Scientist: The target is a HicB family antitoxin from a type II toxin-antitoxin system in Gemmatimonadota: MSTKAENINYYMNLPYGERVLREVLEDGSSYYVARVVELEGCTSHGDTPAEALWNLQDAKLLYIETMLEDGLEPPLPRNQAVQRAT

The starting binder is a nanobody, numbered sequentially along its chain: QVQLQESGGGLVQPGGSLRLSCIASGRTSGISGMGWFRQVPGKERTFVSGIISFNDKTYYVNSVKGRFTISRDRAKNTVYLQMNSLKPEDTAVYYCAAITSITRSKYWGQGTQVTVSS

Here is the predicted structure of the unmutated complex.
């Protein structure tokens, strides 16, 4: 049993805010950028909001894992409430 | 390296059901998520559904919500897509996908054809 694995699971289950925004490209096409509100720079993208959010979970895992490996504590969710981006 | 093998496609009437399976092999411990995309000839692959490895949280495109259910069997390294109430517009080649945190790349299976004839 790893203390790091327990810590990762703890943070991954916290109610971080997730926000999805539509980006429109020069040719008129669009894509979606998802981000974790409390985790600066933790972002992903996809062709639909659902895909972007699915990809975001991998980005969030890597973000949290990297912070913990560096001996840092990830920020906690600001208000402990789950924010839904749309 | 991750290898993905889909199965379960076929021909079905509107309103019918199919269950797709995808078995992962190779370096599966690095997989952070698995999911399904689909492709109609002449179009890009589009996301259908995904599941997250550590907590089993699920994601669906709106057009399949309530009809499709993604699930997995951890012991078999297998992800499933239960497709109910199938419509002709669900006709496509369905691809299994896996995301790994190490490479940040998607790995793809070979695809399985689903045909819903009216």
């Amino acid at each position: 049993m790893s203390t790091k694995a327990e810590n990762i699971n703890y943070y991954m289950n916290l109610p971080y805010g997730e926000r999805v925004l539509r980006e429109v490209l020069e040719d008129g096409s669009s894509y979606y950028v998802a981000r974790v509100v409390e985790l600066e720079g933790c972002t992903s993208h996809g062709d639909t909001p659902a895909e972007a959010l699915w990809n975001l979970q991998d980005a969030k895992l890597l973000y949290i894992e990297t912070m913990l490996e560096d001996g840092l504590e990830p920020p906690l969710p600001r208000n402990q409430a789950v924010q839904r981006a749309t | 390296q991750v290898q993905l093998q889909e199965s379960g496609g076929g021909l079905v009437q509107p309103g019918g059901s199919l269950r797709l399976s995808c078995i992962a092999s190779g370096r599966t411990s690095g997989i952070s998520g698995m999911g399904w995309f689909r492709q109609v000839p002449g179009k890009e692959r589009t996301f259908v559904s995904g599941i997250i490895s550590f907590n089993d949280k699920t994601y669906y495109v709106n057009s399949v919500k309530g009809r499709f259910t993604i699930s997995r069997d951890r012991a078999k390294n297998t992800v499933y897509l239960q497709m109910n109430s199938l419509k002709p517009e669900d006709t496509a080649v369905y691809y299994c996908a896996a995301i790994t945190s190490i490479t940040r790349s998607k790995y793809w299976g070979q695809g399985t054809q689903v045909t819903v004839s009216s």

Where do they meet?

Colleague: On a mostly helical surface of the target, running from A50 to E65, with T48 in a loop and M12 on another helix. The target's W54 is central, surrounded by the binder's framework residues F37 and F47, I52 and Y59 in CDR2, and I99 in CDR3. Nearby, the target's D58 forms a hydrogen bond with the binder's S32 in CDR1. These structures are models, and every effect on binding is an estimate that no experiment has checked.

Scientist: In the binder's CDR2, F54 rests against the target's M12. What does F54I do?

Colleague: It is predicted to improve binding, and the variant becomes the current lead. Isoleucine keeps the contact with M12 and also reaches the target's N9. A compact, branched hydrophobic side chain may fit against that helix more easily than a flat ring.

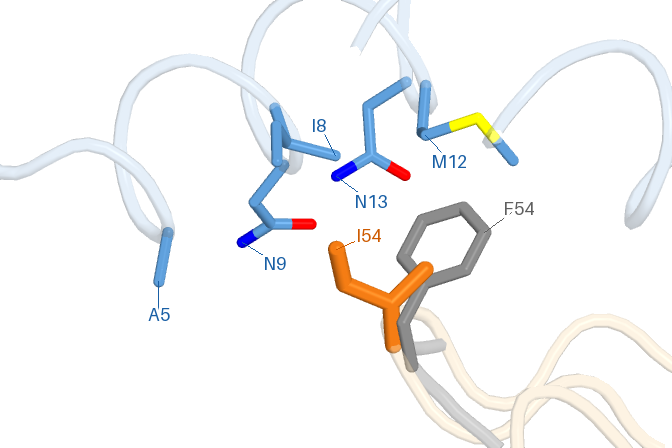
F54I near the target's N9 and M12, with the old side chain in gray, the new one in orange and target residues in blue. Each close-up shows one of several predicted models, with close polar atoms joined by dashes; the description keeps to bonds found in a majority of the models.

Scientist: Also in CDR2, Y59 lies against the target's L53, W54 and Q57 and hydrogen-bonds to Q57. What about Y59D?

Colleague: That gives a large predicted loss, so tyrosine stays. The variant has no reliable bound arrangement from which to read contacts. Aspartate is short and charged, and presumably cannot replace a ring covering leucine and tryptophan.

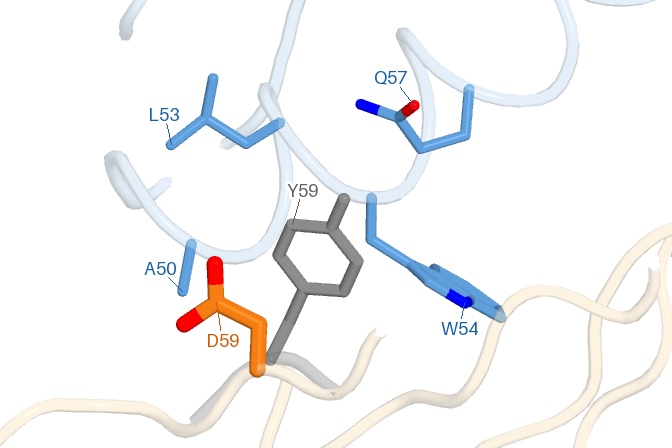
Y59D laid onto the current lead's pose, beside the target's A50, L53, W54 and Q57.

Scientist: And Y59R, replacing the same ring and its hydrogen bond to the target's Q57?

Colleague: It too is predicted to impair binding severely, again leaving the binder's placement uncertain. Arginine has length and hydrogen-bond donors, but these do not appear to suffice. Since both charges fare badly, the likely need is for tyrosine's broad, uncharged surface and polar tip.

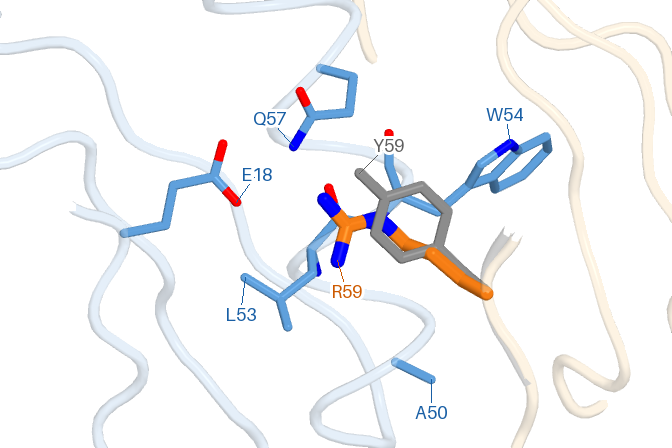
Y59R laid onto the current lead's pose, with the target's E18, A50, L53, W54 and Q57.

Scientist: One variant combines G33N in CDR1 with I99W, S101N and K106D in CDR3. Beforehand, I99 contacts the target's W54 and D58. The others only graze the target: G33 at W54, S101 at D58 and L61, and K106 at W54 and N55. How does it fare?

Colleague: The set is predicted to be strongly deleterious, and none of it is kept. No dependable complex emerges. Tryptophan could crowd the center, and aspartate adds negative charge near an acidic helix, but the edits cannot be judged separately.

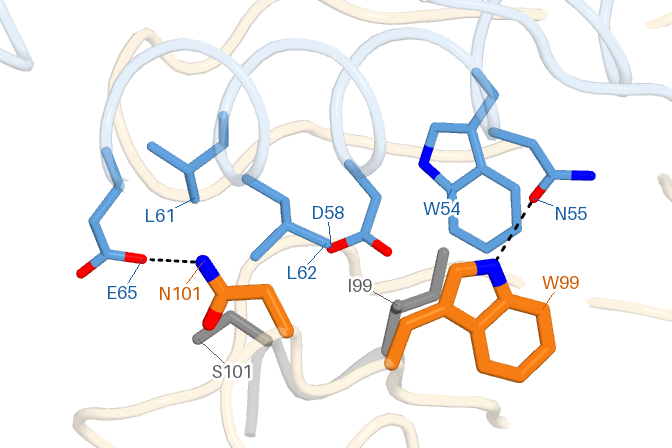
I99W and S101N near the target's W54, N55, D58, L61, L62 and E65.

Scientist: Suppose G33, with its faint contact to the target's W54, changes alone, as G33R.

Colleague: That is a predicted gain, and it joins F54I in the current lead. Arginine lies along the target's W54, N55 and D58, hydrogen-bonding to N55 and forming a salt bridge with D58. These interactions seem to outweigh what disappears elsewhere: the binder's I51 loses its backbone hydrogen bond to W54, I52 leaves W54, and I99 leaves D58.

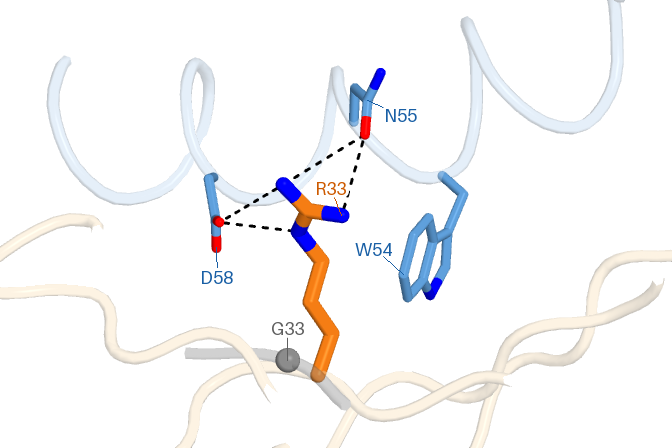
G33R beside the target's W54, N55 and D58.

Scientist: In CDR3, S101 now just brushes the target's L61. What happens with S101A?

Colleague: Binding is predicted to improve, so alanine is carried forward. It settles against the target's D58 and L62. Removing the hydroxyl probably suits a spot bordered by leucines, where a polar group would give up water without finding a good partner.

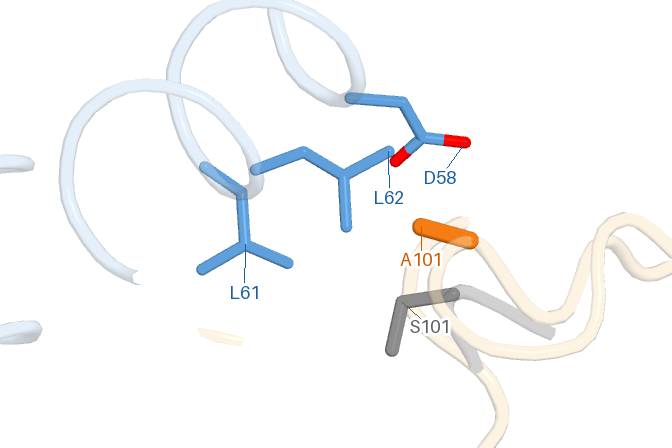
S101A with the target's D58, L61 and L62.

Scientist: Take T28I and R33S in CDR1 together with I99N and K106R in CDR3. T28 and K106 have no persistent target contact. I99 touches the target's W54, while R33 has its contacts with W54, N55 and D58, including the salt bridge.

Colleague: Together they are predicted to be beneficial, and all enter the current lead. The binder's S33 and N99 each touch the target's W54 and hydrogen-bond to D58. R106 lies against W54 and takes over hydrogen bonding to N55, while I28 stays clear of the target. The binder's I102 also gains the target's L61, and R104 gains L62, which A101 lets go.

Sharing the polar interactions among several residues may work better than relying on R33, though no single edit can take the credit. The salt bridge is evidently not essential in this setting.

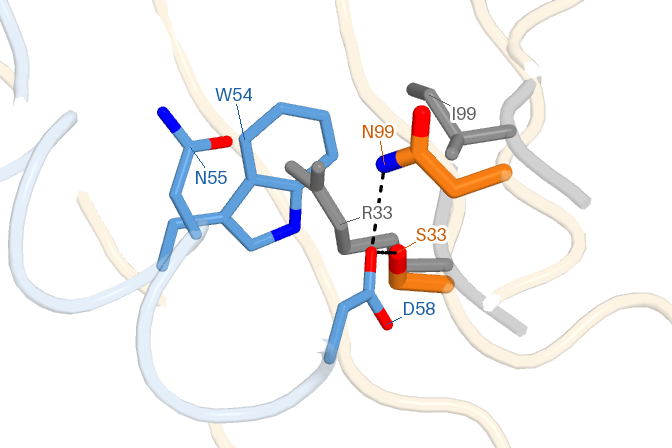
R33S and I99N around the target's W54, N55 and D58.

Scientist: I52 in CDR2 sits against the target's Q57. How does I52F compare?

Colleague: It is predicted to be neutral, and the current lead keeps isoleucine. The ring reaches the target's M12 and L61 as well as Q57. The binder's I51 regains its backbone hydrogen bond to W54, and I102 shifts from L61 to L62. There seems to be room for a ring, but the added contacts bring no clear advantage.

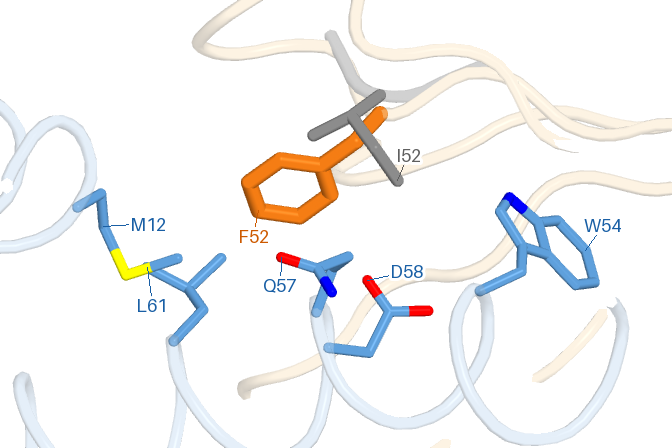
I52F among the target's M12, W54, Q57, D58 and L61.

Scientist: G35 in CDR1 makes only glancing contact with the target's W54. What does G35S change?

Colleague: It brings a large predicted loss and is dropped. Serine does press against W54, as does the binder's I52, but the binder's F37 and R106 both lose that tryptophan. The binder's V61 also moves from the target's T48 to A50. Glycine probably leaves space that the tryptophan needs, so even a small side chain disturbs the surrounding fit.

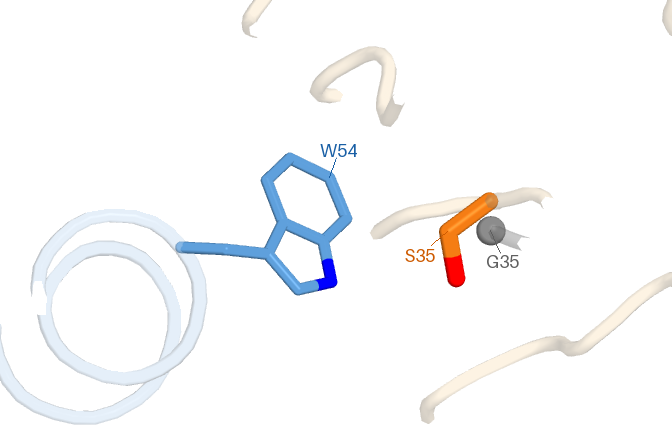
G35S next to the target's W54.

Scientist: And G35L, at that same glycine beside the target's W54?

Colleague: Leucine is predicted to impair binding heavily, with no trustworthy placement of the binder, so glycine remains. With both a polar and a hydrophobic replacement faring so poorly, lack of room is the simplest inference.

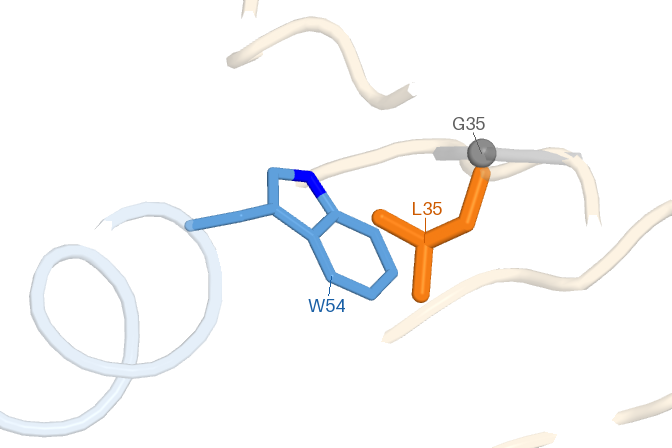
G35L laid onto the current lead's pose, next to the target's W54.

Scientist: R104 in CDR3 leans on the target's L62. What about R104K?

Colleague: Predicted binding is essentially unchanged, and arginine is retained. Lysine touches L62 too. Both have a long hydrocarbon stretch that can lie against leucine, which may matter more here than the form of the charged tip.

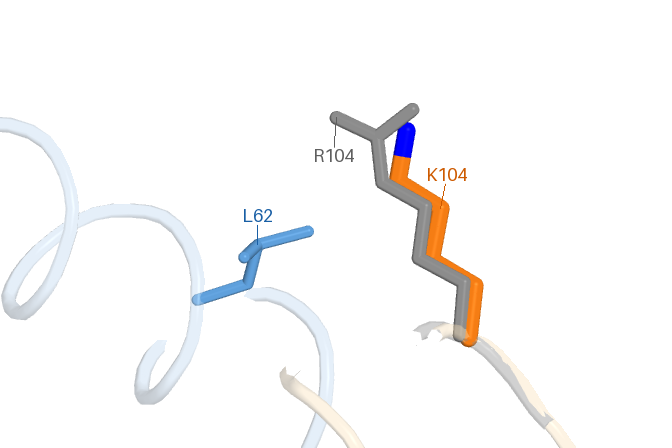
R104K beside the target's L62.

Scientist: Nearby, the binder's I102 contacts the target's L61 and E65. What is the effect of I102V?

Colleague: That edit is predicted to be neutral and is not adopted. The shorter valine keeps E65 but no longer reaches L61, suggesting that this particular contact with L61 contributes little.

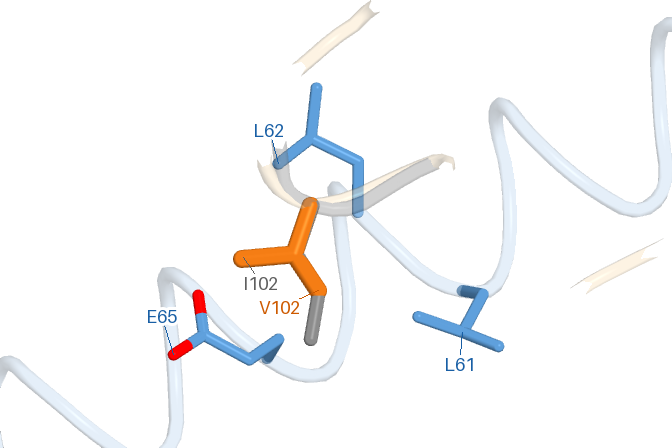
I102V with the target's L61, L62 and E65.

Scientist: The binder's A101 currently sits against the target's D58 and L61. How does A101M do?

Colleague: It is predicted to be deleterious, so alanine stays. Methionine touches L61 and E65 but gives up D58, and the binder's I102 loses both L61 and E65. The longer side chain appears to displace its neighbor, so being hydrophobic is probably not enough at this position.

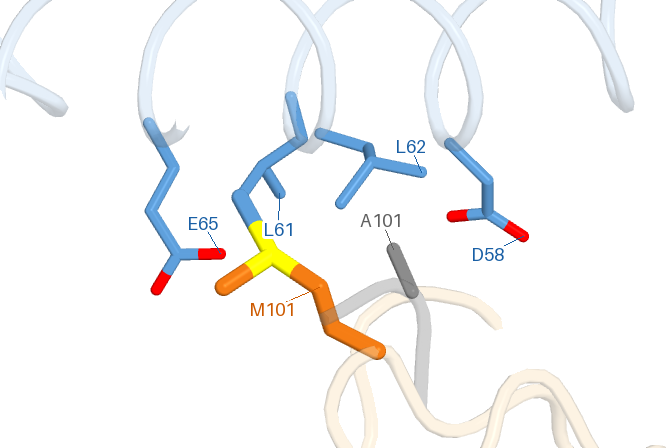
A101M near the target's D58, L61, L62 and E65.

Scientist: Consider S33D and G35S in CDR1 with I51V and Y59T in CDR2. S33 touches the target's W54 and hydrogen-bonds to D58, and G35 and I51 skim W54. Y59 still covers L53, W54 and Q57, with its hydrogen bond to Q57.

Colleague: The predicted loss is large, and the current lead stands. The models give no convincing complex. G35S is already damaging alone and could be enough to explain this. Removing the tyrosine ring and putting aspartate near the target's D58 may add to the harm, but their shares, like that of I51V, are unknown.

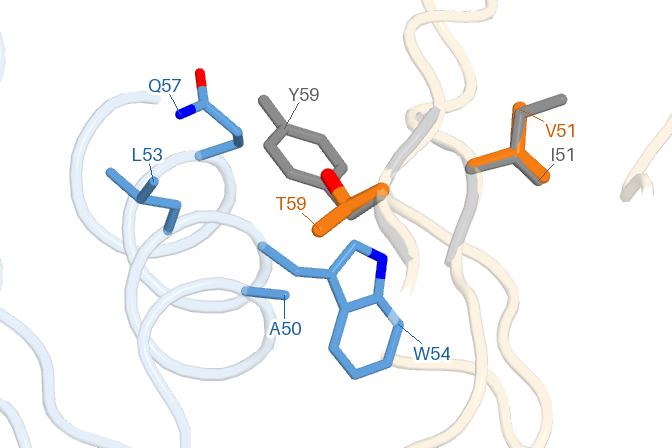
Y59T and I51V laid onto the current lead's pose, with the target's A50, L53, W54 and Q57.

Scientist: What about I52F and I54T in CDR2, plus N99I and A101K in CDR3? The binder's I52 touches the target's Q57, and I54 touches M12. N99 contacts the target's W54 and hydrogen-bonds to D58, while A101 meets D58 and L61.

Colleague: This variant is predicted to impair binding greatly and is set aside. F52 reaches the target's M12, Q57 and D58, but T54 only grazes N9 and M12. I99 keeps W54 and D58 without the hydrogen bond, and K101 holds only L61. The binder's I102 loses L61 and E65, and R106 leaves W54.

There are new interactions: the target's E51 gains contact with F37 and a salt bridge with R106, and the binder's I51 hydrogen-bonds to W54 through its backbone. They apparently do not compensate. I52F is neutral alone, so suspicion falls on the other edits or their combination.

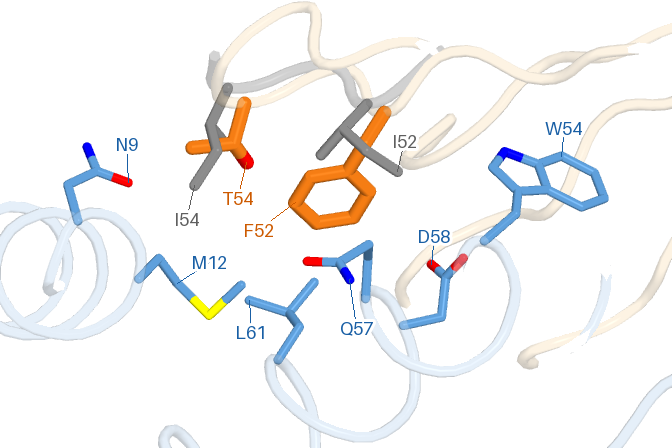
I52F and I54T with the target's N9, M12, W54, Q57, D58 and L61.

Scientist: I28 in CDR1 has no lasting contact with the target. What happens on reverting it with I28T?

Colleague: No real change in binding is predicted, and isoleucine stays. Threonine makes no stable contact either. This suggests that the earlier gain in the variant containing T28I comes from R33S, I99N and K106R, in some combination.

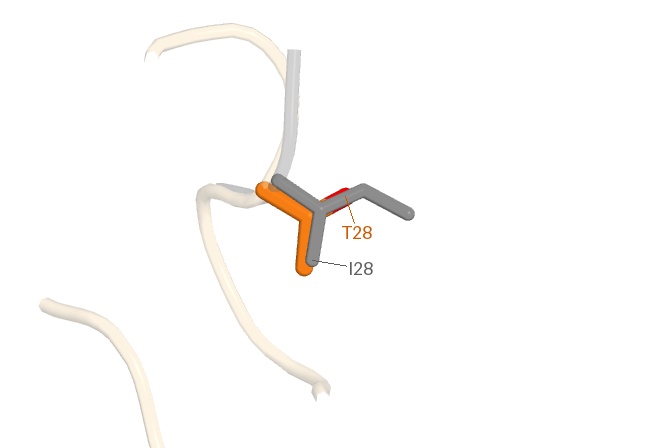
I28T, with no target residue close enough to be drawn.

Scientist: Which design comes out best overall?

Colleague: The current lead, which differs from the start by T28I, G33S, F54I, I99N, S101A and K106R: QVQLQESGGGLVQPGGSLRLSCIASGRISGISSMGWFRQVPGKERTFVSGIISINDKTYYVNSVKGRFTISRDRAKNTVYLQMNSLKPEDTAVYYCAANTAITRSRYWGQGTQVTVSS

It shows a large predicted gain over the starting nanobody, and its interface is modeled with confidence.

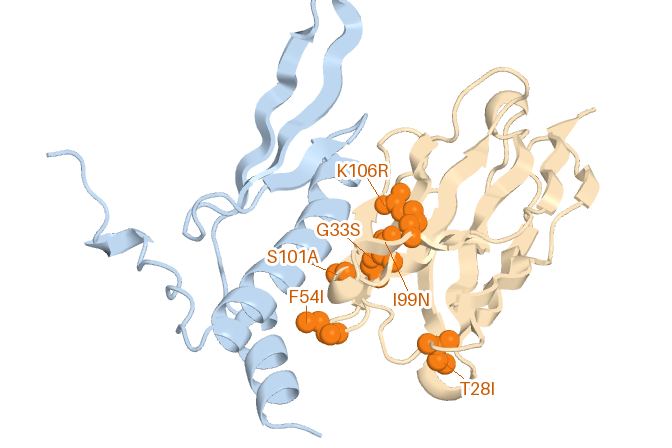
The whole final complex, with the target in pale blue, the binder in pale orange and the side chains that differ from the start as orange spheres.

Scientist: So what does this target want from a binder?

Colleague: The predictions favor enclosing the target's W54 while leaving it room. On the binder, that means aromatic F37, F47 and Y59, with glycine at 35. Y59 also hydrogen-bonds to the target's Q57. Around this core, the favored arrangement has S32, S33 and N99 hydrogen-bonding to the target's D58, and R106 to N55, although their individual contributions are unresolved.

Toward the edges, the predictions prefer isoleucine at binder position 54, against the target's M12, and a small nonpolar alanine at 101, near D58 and L61. Binder positions 28, 52, 102 and 104 tolerate the replacements tried singly. They argue against adding a side chain at 35, putting a charged residue in place of Y59, or placing a long one at 101. Extra contacts are a poor guide when they come at the cost of the neighbors' fit.